Mutating a nanobody against a LAGLIDADG homing endonuclease domain protein

Our target was a homing endonuclease LAGLIDADG domain-containing protein from a marine sediment metagenome: MVSPTIAQIGWTAGIIDGEGCISAYGQKRLDPRGTGKVWSLRLTVGNTDMRMLARLQELWGGNIKRMAKPRNPERHRQAYQWTVNGQEVCRVLRAVRQDLVVKGEQADLAMEFGVLMRTPGRKRLEEANLQRREELSKQLKKAKVVGLGKESS

Our starting binder was this nanobody, numbered sequentially along its chain: QVQLVESGGGSVQAGGSLRLSCAASGSTDNILILGWFRQAPGKEREGVAALDLVFDKTYYANSVKGRFTVSLDNAKNTVYLQMNSLKPEDTALYYCAASENWHPLFLDPGKYQYWGQGTQVTVSA

All the structures and binding changes I describe were predicted by computer, not measured in the lab.

Let us begin with N101Q, in CDR3, which was a predicted setback. N101 had rested against the target's K65, but with glutamine the nanobody could not be placed confidently on the target. The amide was kept and the side chain grew by one carbon, so length seemed to matter here.

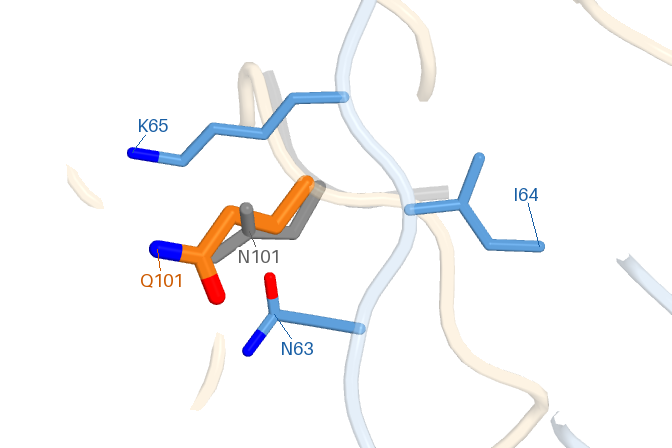
N101Q beside target residues N63, I64 and K65, with the old side chain gray, the new one orange and the target's residues blue. Dashes in these pictures mark polar contacts in a single prediction; the text counts only contacts that most of the models share.

With N30S, in CDR1, the modelled complex was about as tight as the parent's. N30 had only grazed the target's R66, and serine made no consistent contact, so there was probably little to lose. The parent stayed as it was.

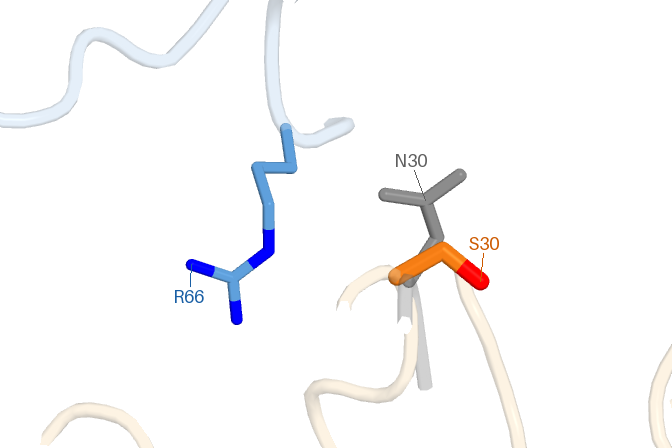
N30S beside the target's R66.

Next came D29Y/I31E, also in CDR1, and predicted binding worsened sharply. D29 had formed a salt bridge with the target's K69 and a backbone hydrogen bond to its R66, which the binder's I31 just brushed. The mutant had no reliable pose. Losing the charge pair was a plausible cause, although neither mutation was tried alone.

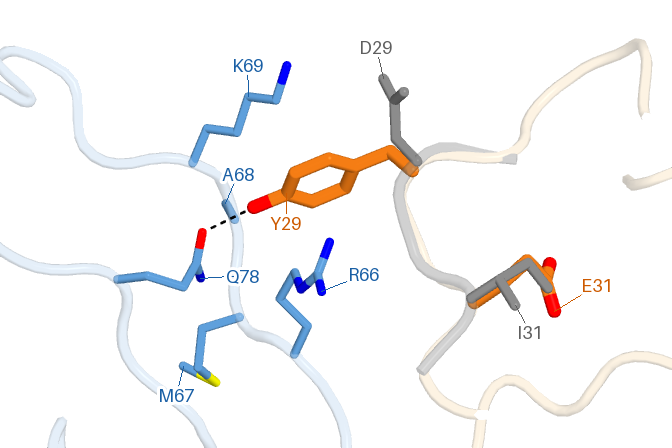
D29Y/I31E with target residues R66, M67, A68, K69 and Q78.

The CDR2 mutant F55L was predicted to associate less readily than the parent. F55 had lain against M50 and R51 on a target helix, and with leucine the binding mode became uncertain. Leucine, though hydrophobic, perhaps could not replace the broad, flat face of the ring.

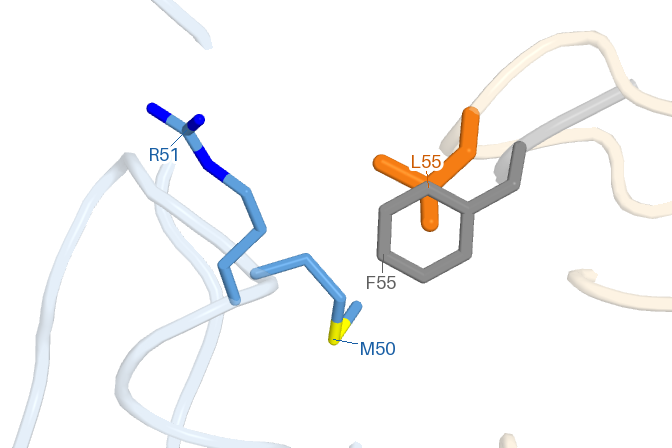
F55L beside the target's M50 and R51.

Between the parent and the CDR1 mutant L32P, the better predicted binder was the parent, by far. L32 had packed against K65 and Y80 on the target's strands, whereas the mutant could not be positioned reliably. Proline, with its short reach and constrained backbone, may have spoiled both the packing and the loop's shape.

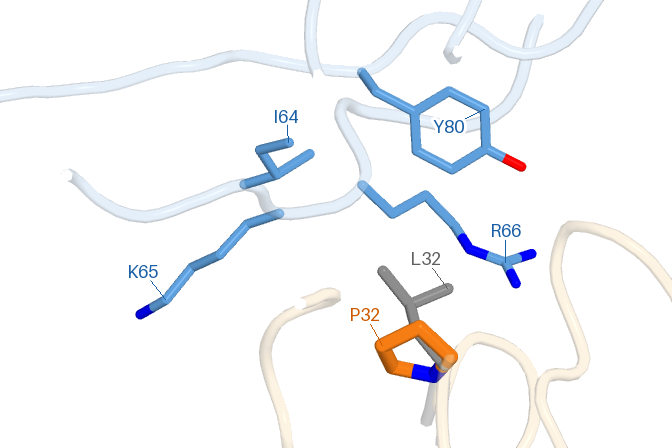
L32P laid onto the parent's pose, with target residues I64, K65, R66 and Y80.

The verdict on E100Q/N101D, in CDR3, was a large predicted setback. E100 had skimmed the target's I64 and K65, and N101 had leaned on that lysine. The mutations effectively moved a negative charge one position along the loop, but without a trustworthy pose I cannot say which did the harm.

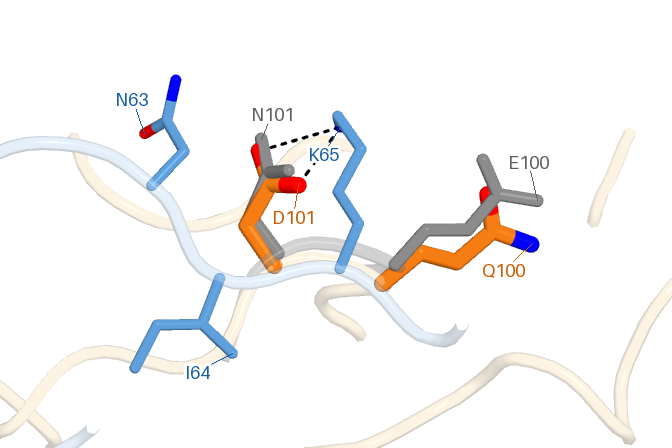
E100Q/N101D with target residues N63, I64 and K65.

With E100K, the complex was expected to be looser than the parent's, and its geometry was uncertain. Because E100 had hardly touched the target's I64 and K65, direct contacts explained little. Reversing the charge may have been unfavorable near a stretch of target rich in lysine and arginine.

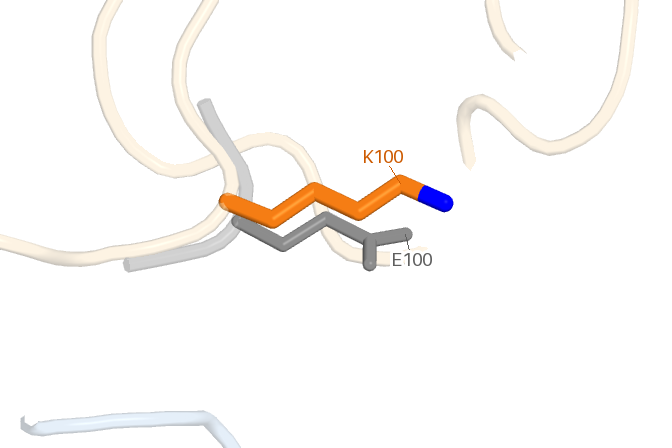
E100K, with no target residue close enough to be drawn.

For D29V/N101R, predicted binding fell steeply, and no dependable pose emerged. Valine could not keep D29's salt bridge to the target's K69, while arginine put a long, positive side chain where N101 had met the target's K65. Either could have been responsible.

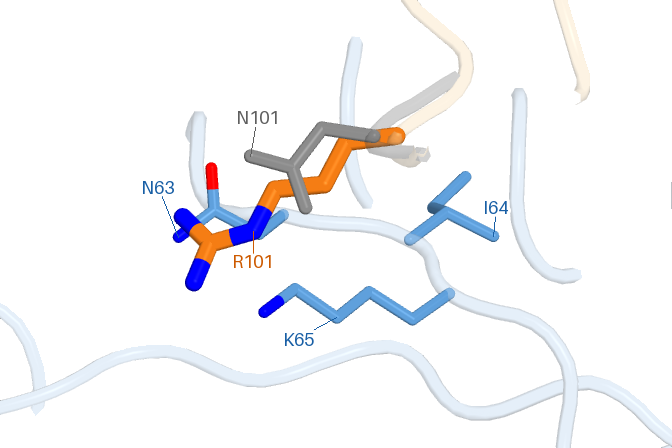
N101R laid onto the parent's pose, with target residues N63, I64 and K65.

The L32M mutant was predicted to associate more readily than the parent. Leucine had reached the target's K65 and Y80; methionine kept those and added M50, I64 and R66. Next door, the binder's I31 gained a backbone hydrogen bond to the target's R66. A longer, unbranched, flexible side chain apparently fitted better where the target's helix met its strands. This mutant became the parent.

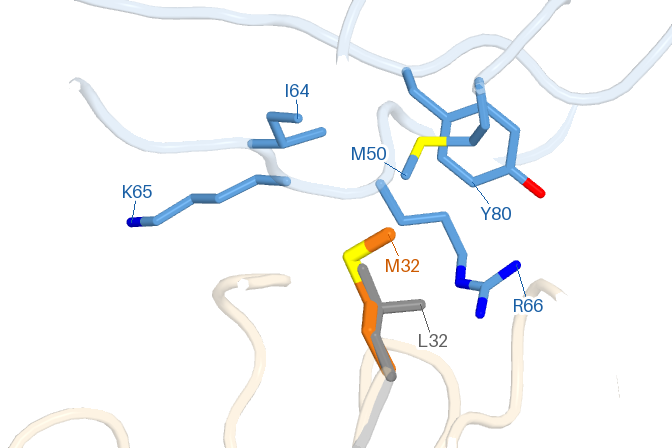
L32M among target residues M50, I64, K65, R66 and Y80.

Of that parent and its CDR3 mutant H103N/P104G, the better predicted binder was the mutant. H103 had only brushed the target's Q57, whereas N103 made a backbone hydrogen bond to it. G104, like the proline, scarcely touched that residue. Elsewhere, the binder's F55 gained packing against the target's A54, while I31 and W102 lost their backbone hydrogen bonds to the target's R66 and Q57, respectively. Glycine may have let the loop settle differently, but the two effects were not separated. Both mutations were carried forward.

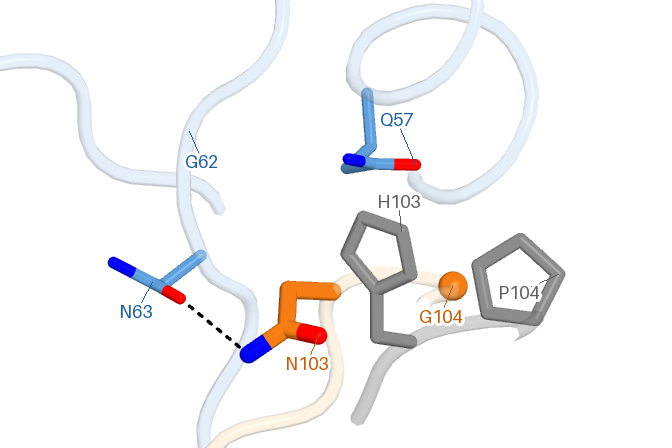
H103N/P104G with target residues Q57, G62 and N63.

V54F/W102M was, in short, a major predicted setback. The binder's V54 had touched the target's M50. W102 had spread across the target's M50, A54, Q57 and I64, with a hydrogen bond between its backbone and that of I64. The mutant had no convincing placement. Methionine probably could not cover what the large indole ring had, although crowding by phenylalanine might also have contributed.

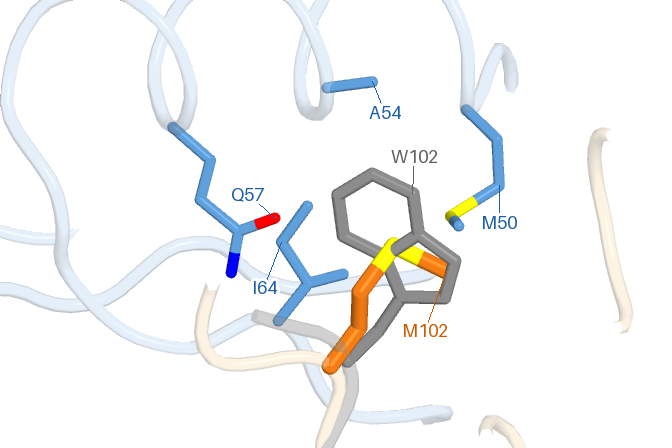
W102M among target residues M50, A54, Q57 and I64.

With E100K/G104D, the modelled complex was far looser than the parent's, and its arrangement was unclear. Both positions had been peripheral, E100 near the target's I64 and K65, and G104 near its Q57. E100K had already been unfavorable alone in the starting design, and giving up glycine's flexibility may have added to the cost.

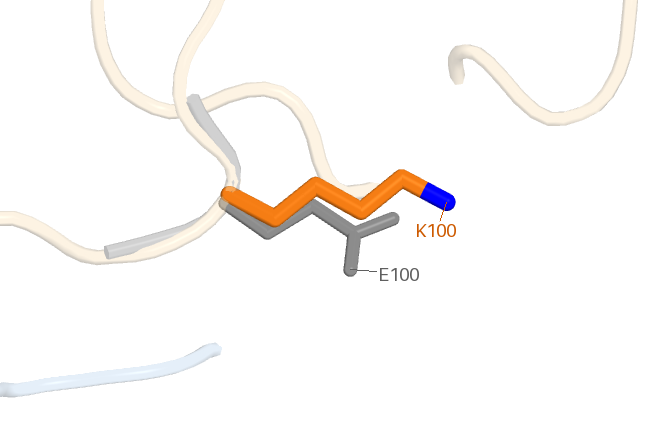
E100K laid onto the parent's pose, with no target residue close enough to be drawn.

Turning to V54Y/F55I, predicted binding worsened greatly. Both of these CDR2 residues had rested on the target's M50, with F55 also covering its R51 and A54, and the mutant gave no clear pose. This echoed F55L, where an aliphatic chain also replaced the ring, but the bulky tyrosine could have shared the blame.

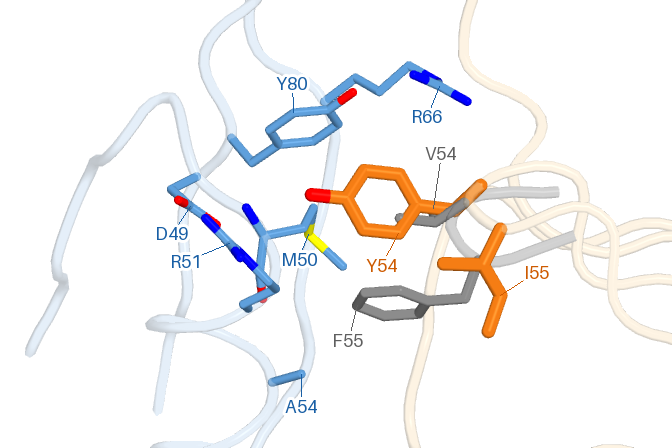
V54Y/F55I laid onto the parent's pose, with target residues including M50, R51, A54 and Y80.

The L53D/K111L mutant was predicted to associate more readily than the parent. Neither position, in CDR2 and CDR3 respectively, made steady contact with the target before or after. Yet the binder's N101 left the target's K65 and hydrogen-bonded to its N63, to which W102 also gained a backbone hydrogen bond. The benefit was presumably indirect, through loop shape or a more negative charge facing a basic surface, and I cannot assign it to either mutation. This mutant became the parent.

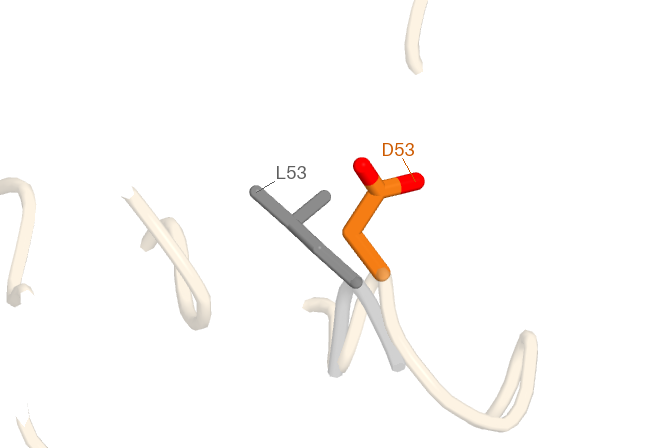
L53D, with no target residue close enough to be drawn.

Between this parent and F55Y, the predictions strongly preferred the parent. Phenylalanine had covered the target's M50, R51 and A54. Tyrosine still packed against M50 and hydrogen-bonded to its backbone, but lost the rest, while the binder's V54 picked up the target's Y80. Accommodating the hydroxyl may have pulled the ring out of its seat on the helix, at a cost the new hydrogen bond did not repay.

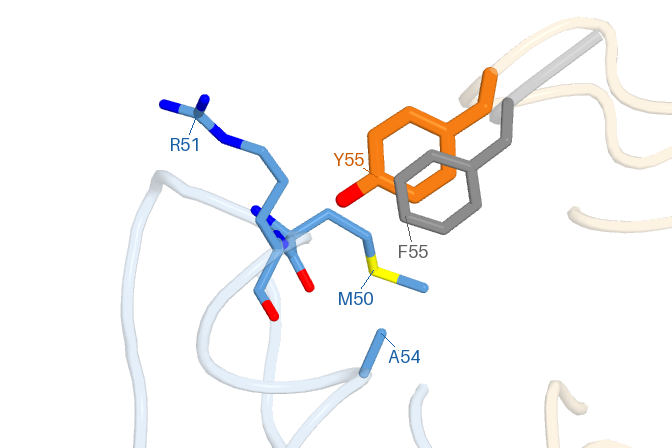
F55Y beside target residues M50, R51 and A54.

M32D amounted to a large predicted setback. Methionine had nestled among the target's M50, I64, K65, R66 and Y80, and aspartate left no credible pose. Despite the basic residues nearby, this spot seemed to reward nonpolar reach, which a short, charged side chain could not supply.

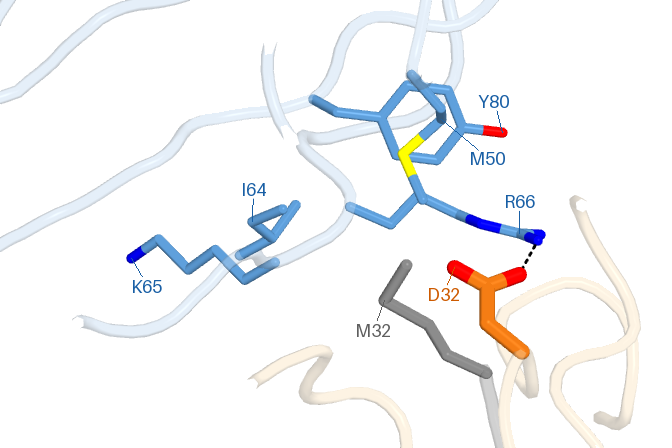
M32D among target residues M50, I64, K65, R66 and Y80.

With M32L/N101F, the complex was expected to be looser than the parent's. Leucine held on to the target's K65 and R66 but lost M50, I64 and Y80. F101 lay against the target's N63 and K65 without asparagine's hydrogen bond. The binder's W102 also lost its backbone hydrogen bond to N63, although N103 gained a hydrogen bond there. Undoing L32M probably hurt, so phenylalanine's own effect remained unclear.

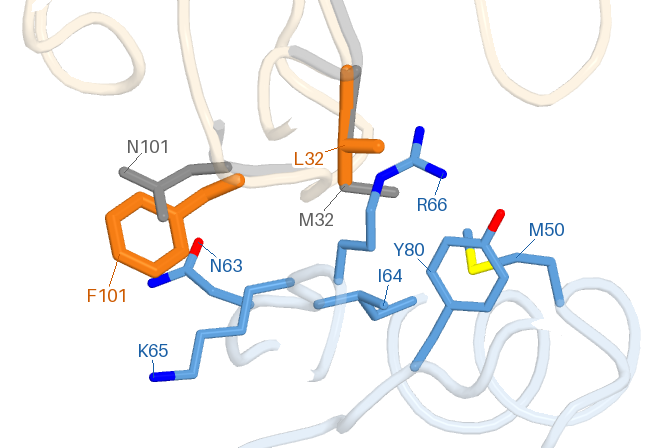
M32L/N101F with target residues M50, N63, I64, K65, R66 and Y80.

The best design overall was therefore L32M/L53D/H103N/P104G/K111L. It was predicted to bind far better than the starting nanobody, with moderate confidence in its modelled interface. Here is its sequence: QVQLVESGGGSVQAGGSLRLSCAASGSTDNIMILGWFRQAPGKEREGVAALDDVFDKTYYANSVKGRFTVSLDNAKNTVYLQMNSLKPEDTALYYCAASENWNGLFLDPGLYQYWGQGTQVTVSA

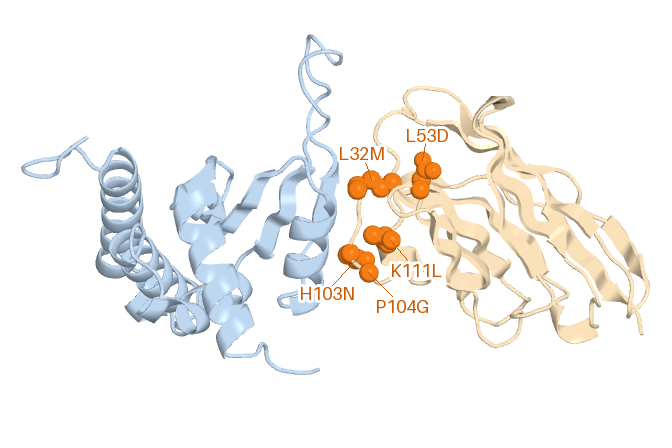
The whole final complex, with the target pale blue, the binder pale orange and the side chains that differ from the start as orange spheres.

So what did this target want from a binder? The predictions favored hydrophobic cover around the target's M50 and the neighboring strands. That came from a flexible methionine at binder position 32, valine at 54, phenylalanine at 55 and tryptophan at 102, although 54 and 102 were never changed alone. Around this patch they favored polar partners: D29 for the target's K69, a compact asparagine at 101 for its N63, and CDR3 backbone hydrogen bonds to its Q57, N63 and I64. They also favored H103N/P104G and L53D/K111L, each only demonstrated as a pair.

The predictions argued against proline or aspartate at binder position 32, leucine or tyrosine at 55, lysine at 100 and glutamine at 101. On the weaker evidence of double mutants, they also discouraged giving up D29 or W102, or putting a large ring in place of V54.